The target was the EGF-like domain-containing protein from Desmophyllum pertusum.

Target sequence: MSPCESFPCQHGGTCKALYETDDYSYHGFCEAAQAGLQRDPNKNLRFAQFNKHLYHVLDVPKIETVNVQTGRHCLLRCVKNDQCFSTNIAALHRPDGNISCEILPTDKYNQSEMFKANHTYHHYSIMSPCESFPCQHGGTCKALYETDDYSCTCTQNYTGRNCEMREEFHGKV

Starting binder sequence: EEEIEEEIEIEEKIVQFDDGSIYEFEIEFRIRRNLRTGREETPLNLTWRPVNGGEPPPVDLDLI

Every structure and binding effect here was computed, so each is a presumably reasonable guess and not a measurement.

## Candidate 1

We began with binder leucine 46 to glutamine. In the third strand, this leucine lay against target Arg46 and hydrogen-bonded to it, backbone to backbone. The model suggested that the mutation greatly loosened binding relative to the starting design, our incumbent. No reliable pose emerged; perhaps a polar amide suited this greasy neighborhood poorly.

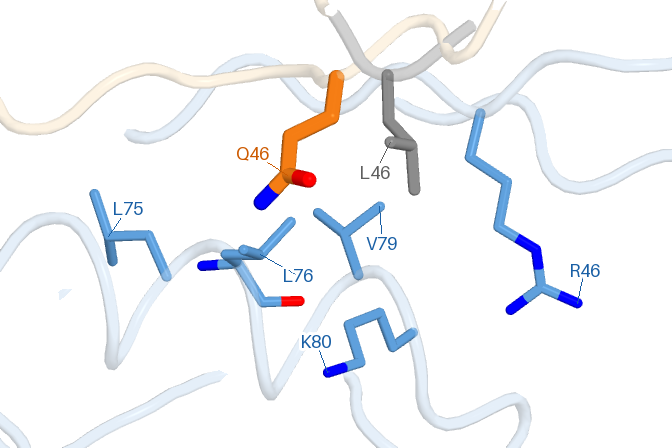
Leucine 46 to glutamine, overlaid on the incumbent's pose near target Arg46, Leu76 and Val79, with the old side chain gray, the new orange and target residues blue. The close-ups each come from a single predicted structure, whose polar contacts are dashed; the text counts only contacts that most of the models share.

## Candidate 2

Next came the same residue beside target Arg46, now leucine 46 to isoleucine. This was predicted to weaken binding sharply. The pose shifted, although isoleucine kept the old contacts and also reached target Leu76 and Val79. The contacts did not explain the loss.

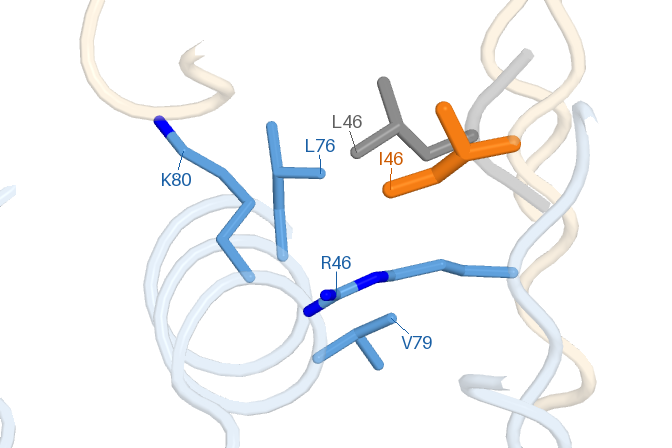
Leucine 46 to isoleucine, with target Arg46, Leu76, Val79 and Lys80.

## Candidate 3

Binder glutamate 41 to isoleucine changed a third-strand residue that hydrogen-bonded to target Gln49. It rendered the binder far less potent in the prediction, and left its placement uncertain. Isoleucine's side chain cannot hydrogen-bond, so it was probably a poor neighbor for that amide.

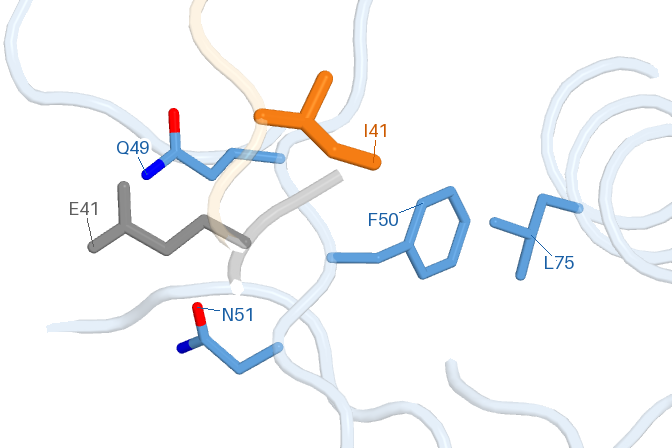
Glutamate 41 to isoleucine, overlaid on the incumbent's pose near target Gln49, Phe50 and Asn51.

## Candidate 4

Here the binder carried asparagine 45 to leucine and threonine 47 to histidine. These third-strand residues had rested on target Phe47 and Leu45, respectively. The predicted interaction suffered badly. With no dependable structure, this candidate alone could not tell us which mutation was responsible.

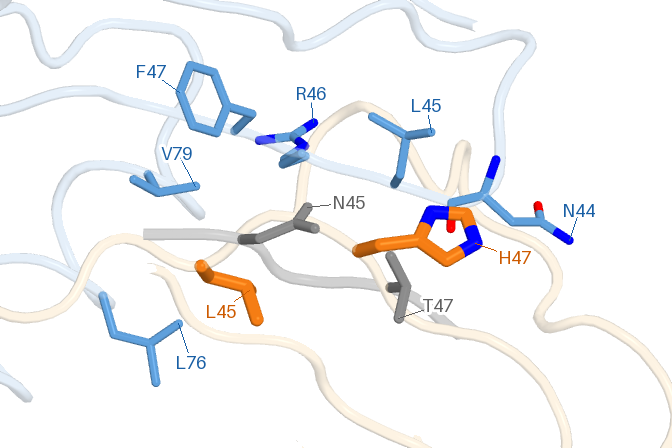
Asparagine 45 to leucine and threonine 47 to histidine, overlaid on the incumbent's pose near target Leu45 and Phe47.

## Candidate 5

Binder phenylalanine 29 to isoleucine came with glutamate 40 to phenylalanine. Phe29, in the second strand, touched target Arg72 and Leu76, while Glu40 lay against target Lys52 and paired with its backbone. Modeling suggested much looser binding than the incumbent's, with no convincing pose. Removing an acid beside a lysine may have hurt, but the mutations could not be separated.

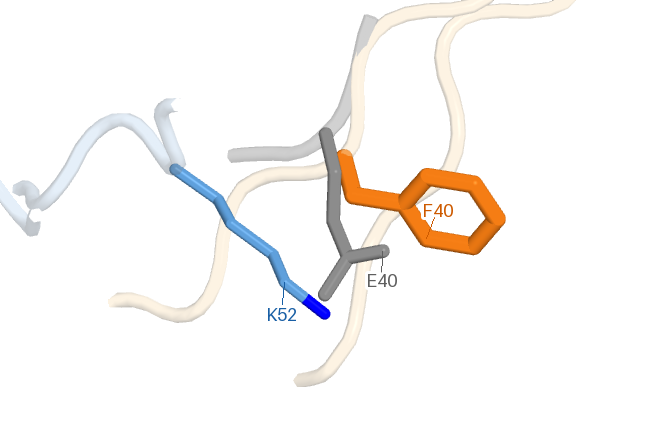
Glutamate 40 to phenylalanine, overlaid on the incumbent's pose beside target Lys52.

## Candidate 6

Now consider binder leucine 44 to alanine. The leucine paired with the backbone of target Ala48 and nestled against the helix residues Leu75, Leu76 and Val79. The mutation greatly weakened predicted binding. The backbone bond survived, but the helix contacts vanished, the pose shifted, and binder Phe29 left target Leu76. A methyl group was probably too small to cover this hydrophobic patch.

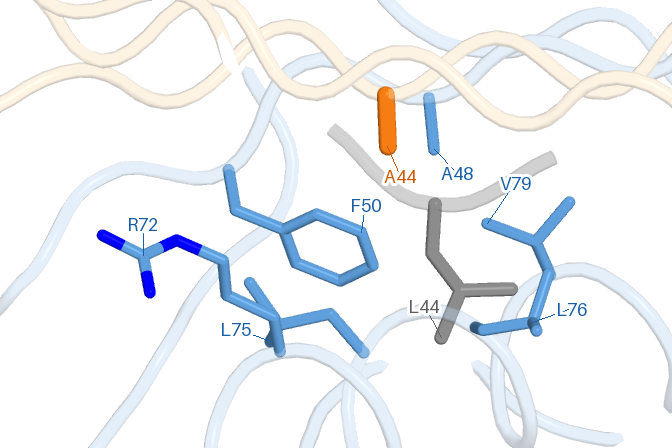
Leucine 44 to alanine, with target Ala48, Leu75, Leu76 and Val79.

## Candidate 7

This binder combined phenylalanine 29 to glutamine, at the contact with target Arg72 and Leu76, and glutamate 41 to histidine, at the hydrogen bond to target Gln49. The pair rendered it about equally potent in the model, so the incumbent stayed.

Gln29 retained only Arg72. His41 hydrogen-bonded to target Gln49, Asn51 and the Phe50 backbone, and touched Met127. Elsewhere, binder Glu11 and Ile27 gained target Arg72 and binder Leu46 gained Leu76, while binder Thr42 and Pro43 lost target Leu75 and Phe47. Gains and losses may have canceled.

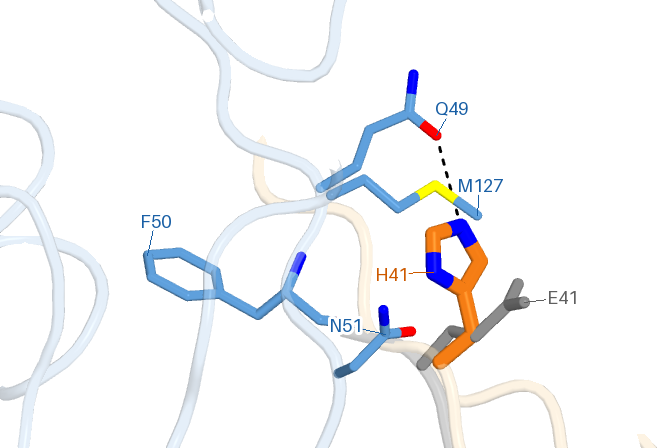
Glutamate 41 to histidine, with target Gln49, Phe50, Asn51 and Met127.

## Candidate 8

Binder isoleucine 27 to phenylalanine altered a second-strand residue resting on target Leu76. The computed interaction suffered severely, and the binder could not be placed reliably. The ring may have been too bulky for the space against the helix.

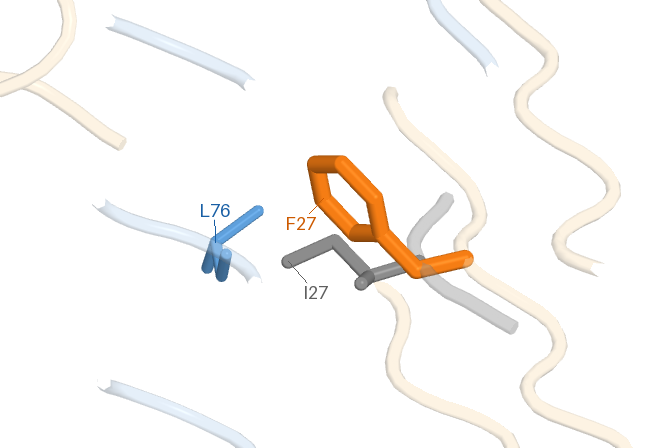
Isoleucine 27 to phenylalanine, overlaid on the incumbent's pose beside target Leu76.

## Candidate 9

We then saw binder asparagine 45 to leucine by itself, at the contact with target Phe47. The modeled complex suggested tighter binding, and this became the incumbent. Leucine kept Phe47 and added target Phe29, and a hydrocarbon side chain plausibly suited those rings better than an amide. That pointed to histidine 47, alone or in combination, as the trouble in candidate 4.

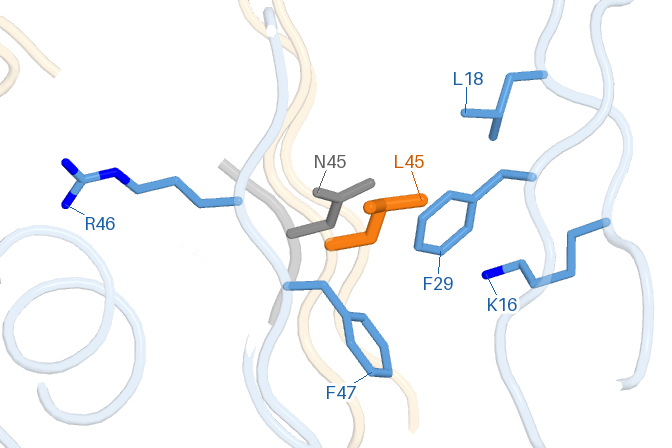
Asparagine 45 to leucine, with target Phe29 and Phe47.

## Candidate 10

With Leu45 carried forward, binder glutamate 9 to valine changed a first-strand residue that formed a salt bridge with target Arg72. The mutation strongly weakened predicted binding, and no trustworthy pose remained. The lost charge pairing may have mattered in this particular background.

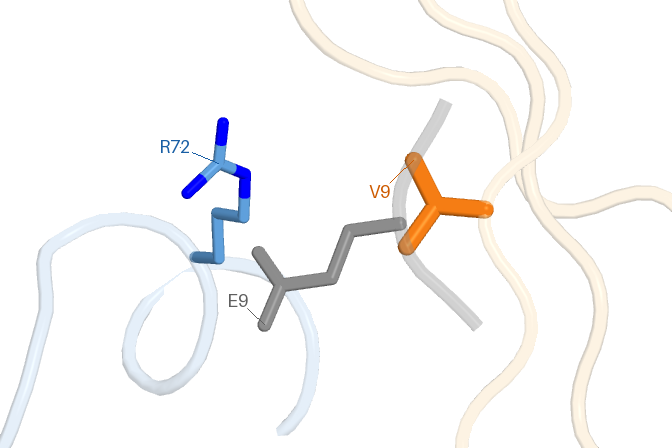
Glutamate 9 to valine, overlaid on the incumbent's pose beside target Arg72.

## Candidate 11

Binder phenylalanine 17 to tyrosine accompanied proline 43 to aspartate. Phe17, in the first strand, had no consistent target contact; Pro43, in the third, leaned on target Phe47. Together they rendered the binder more potent in the prediction, and both joined Leu45 in the new incumbent.

Tyr17 still made no lasting contact, while Asp43 kept Phe47 and hydrogen-bonded to target Gln49. Binder Glu7 gained a salt bridge to target Arg72, and binder Arg39 lost its bridge to target Glu131. The new hydrogen bond may have helped, and aspartate generally suits a strand better than proline, but neither mutation was tested alone.

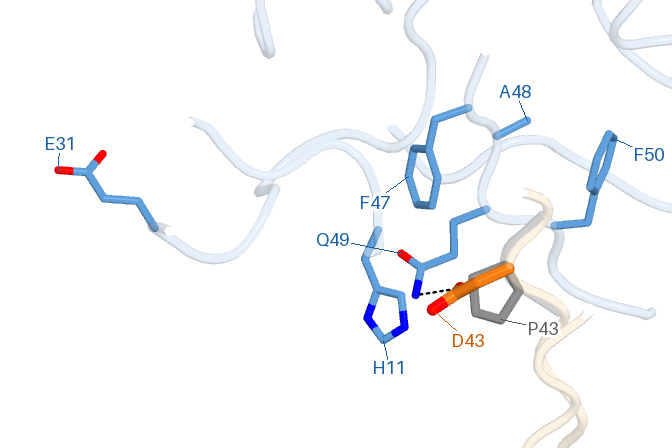
Proline 43 to aspartate, with target Phe47, Ala48, Gln49 and Phe50.

## Candidate 12

Binder isoleucine 64 to valine shortened the terminal loop residue, which lay against target Lys80. The predicted interaction was essentially unaffected, and the incumbent stood. The pose shifted, valine only grazed target Leu76 and Lys80, and binder Glu11 settled against target His73. The terminal contact probably contributed little.

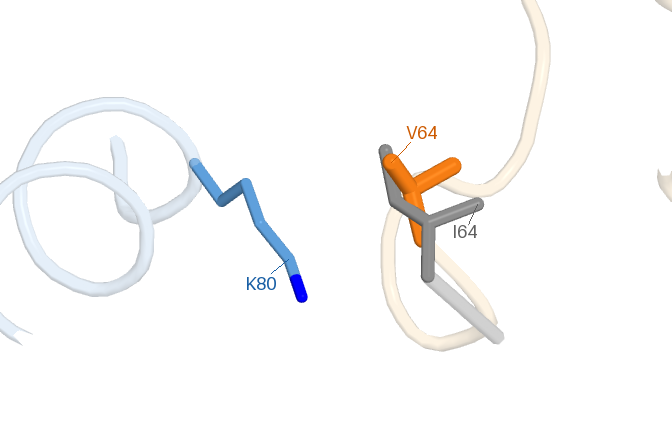
Isoleucine 64 to valine, beside target Lys80.

## Candidate 13

Next were binder glutamate 40 to aspartate and leucine 44 to tyrosine. Glu40 paired with target Lys52, while Leu44 paired with Ala48 and covered Leu75, Leu76 and Val79. The model suggested far looser binding than the incumbent's and gave no reliable pose. Tyrosine may have crowded the helix, though the shorter acid could also have been responsible.

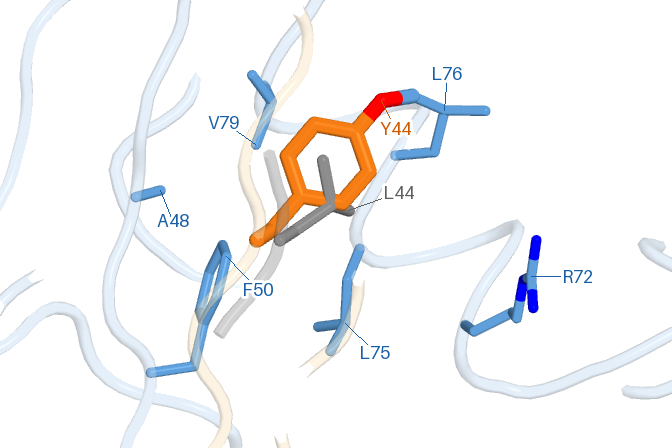
Leucine 44 to tyrosine, with target Ala48, Leu75, Leu76 and Val79.

## Candidate 14

Binder glutamate 9 to valine returned on the current incumbent, where the glutamate both touched target Arg72 and formed a salt bridge with it. This time the mutation left predicted binding about unchanged, and it was not kept. Valine still touched Arg72, but the bridges from binder positions 7 and 9 both disappeared. Charge pairing was apparently dispensable here, and the contacts did not explain the contrast with candidate 10.

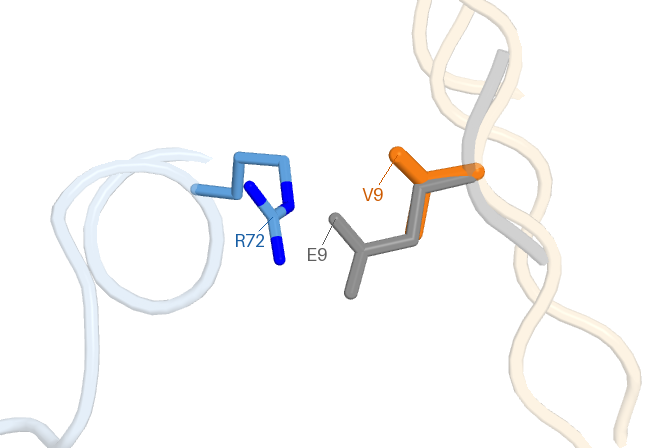
Glutamate 9 to valine beside target Arg72, with the incumbent overlaid on the new pose.

## Candidate 15

Binder glutamate 40 to tyrosine came with leucine 46 to glutamine. The old residues paired with the backbones of target Lys52 and Arg46, respectively, and Glu40 also lay against that lysine. The mutations rendered the binder much less potent in the model.

The pose was different: Tyr40 touched target Lys52 and Tyr124 but paired with Phe50, while Gln46 paired with target Asn44. The strand had apparently slipped out of register. Glutamine 46 had been damaging alone on the starting design, but tyrosine might have contributed too.

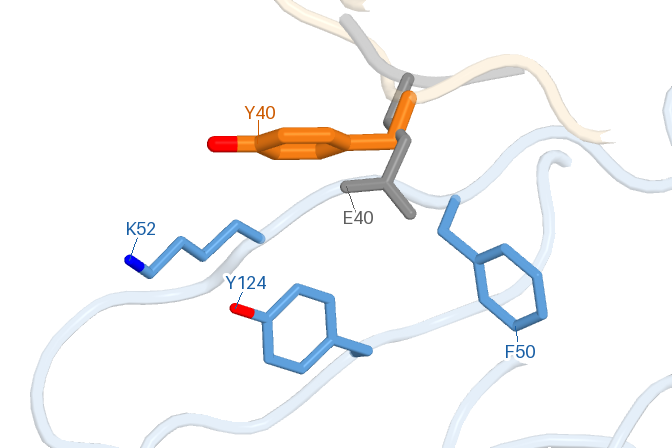
Glutamate 40 to tyrosine near target Phe50, Lys52 and Tyr124, with the incumbent overlaid on the new pose.

## Candidate 16

Binder glutamate 7 to aspartate was paired with leucine 46 to isoleucine. Glu7 formed a salt bridge with target Arg72, and Leu46 a backbone bond with target Arg46. The computed interaction was largely unaffected, so neither was adopted.

Asp7, perhaps too short, lost steady contact. Ile46 kept the backbone bond and touched target Arg46, Leu76 and Val79, just as in candidate 2. Its different fate presumably depended on the surrounding sequence.

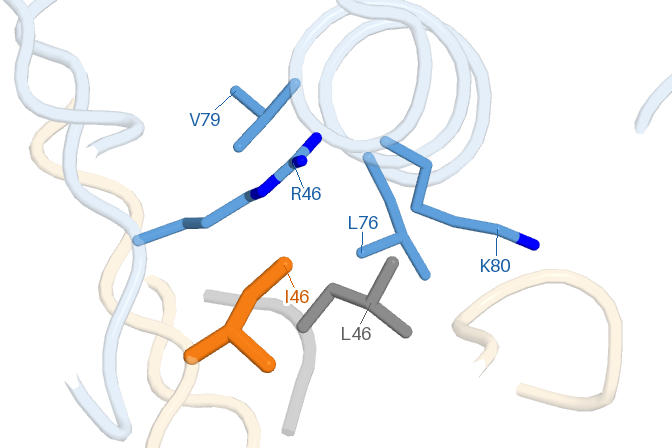
Leucine 46 to isoleucine, with target Arg46, Leu76, Val79 and Lys80.

## Candidate 17

Binder glutamate 41 to serine changed a residue that by now only brushed target Gln49, Phe50, Asn51 and Met127. The modeled complex suggested no real change in binding, and the incumbent remained. Serine skimmed the same residues except Met127, and binder Glu11 came to rest on target His73. Like histidine earlier, it suggested that various polar side chains could serve here.

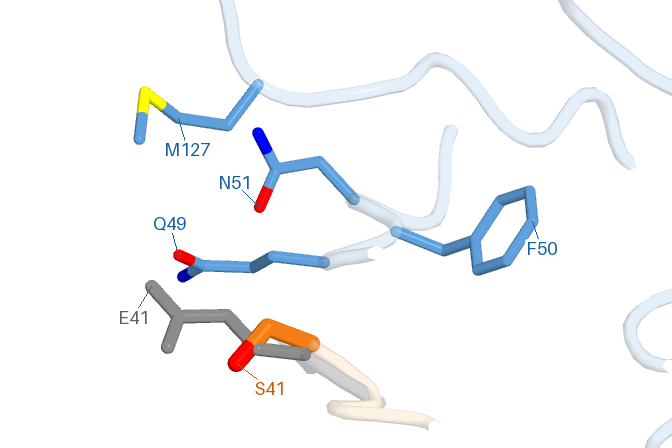
Glutamate 41 to serine, with target Gln49, Phe50, Asn51 and Met127.

## What the predictions favored

The best design was candidate 11, carrying phenylalanine 17 to tyrosine, proline 43 to aspartate and asparagine 45 to leucine. It was predicted to bind better than the start, with a confidently modeled interface.

Final binder sequence: EEEIEEEIEIEEKIVQYDDGSIYEFEIEFRIRRNLRTGREETDLLLTWRPVNGGEPPPVDLDLI

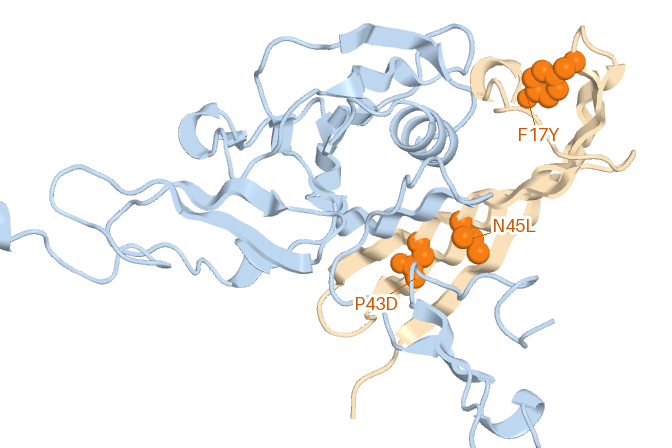
The whole final complex, with the target pale blue, the binder pale orange and the side chains that differ from the start as orange spheres.

The predictions favored a binder strand running along target residues 44 to 52, held by backbone bonds from binder positions 40, 44, 46 and 48. Against the target's helix, they favored medium aliphatic side chains: Leu44 on Leu75, Leu76 and Val79, and Ile27 on Leu76. Leucine was also preferred at binder 45, beside target Phe47, and was the safest choice at 46.

At the polar contacts, the models supported keeping binder Glu40 by target Lys52, a polar residue at 41, and Asp43 by target Gln49, though that aspartate was tested only with Tyr17. Binder Glu7 and Glu9 paired with target Arg72, but the value of those bridges seemed to depend on context.

Among binder mutations, the predictions argued against alanine at 44, phenylalanine at 27, isoleucine at 41 and glutamine at 46. Tyrosine at 44, histidine at 47 and replacements at 40 were suspect too, although each appeared only alongside another mutation.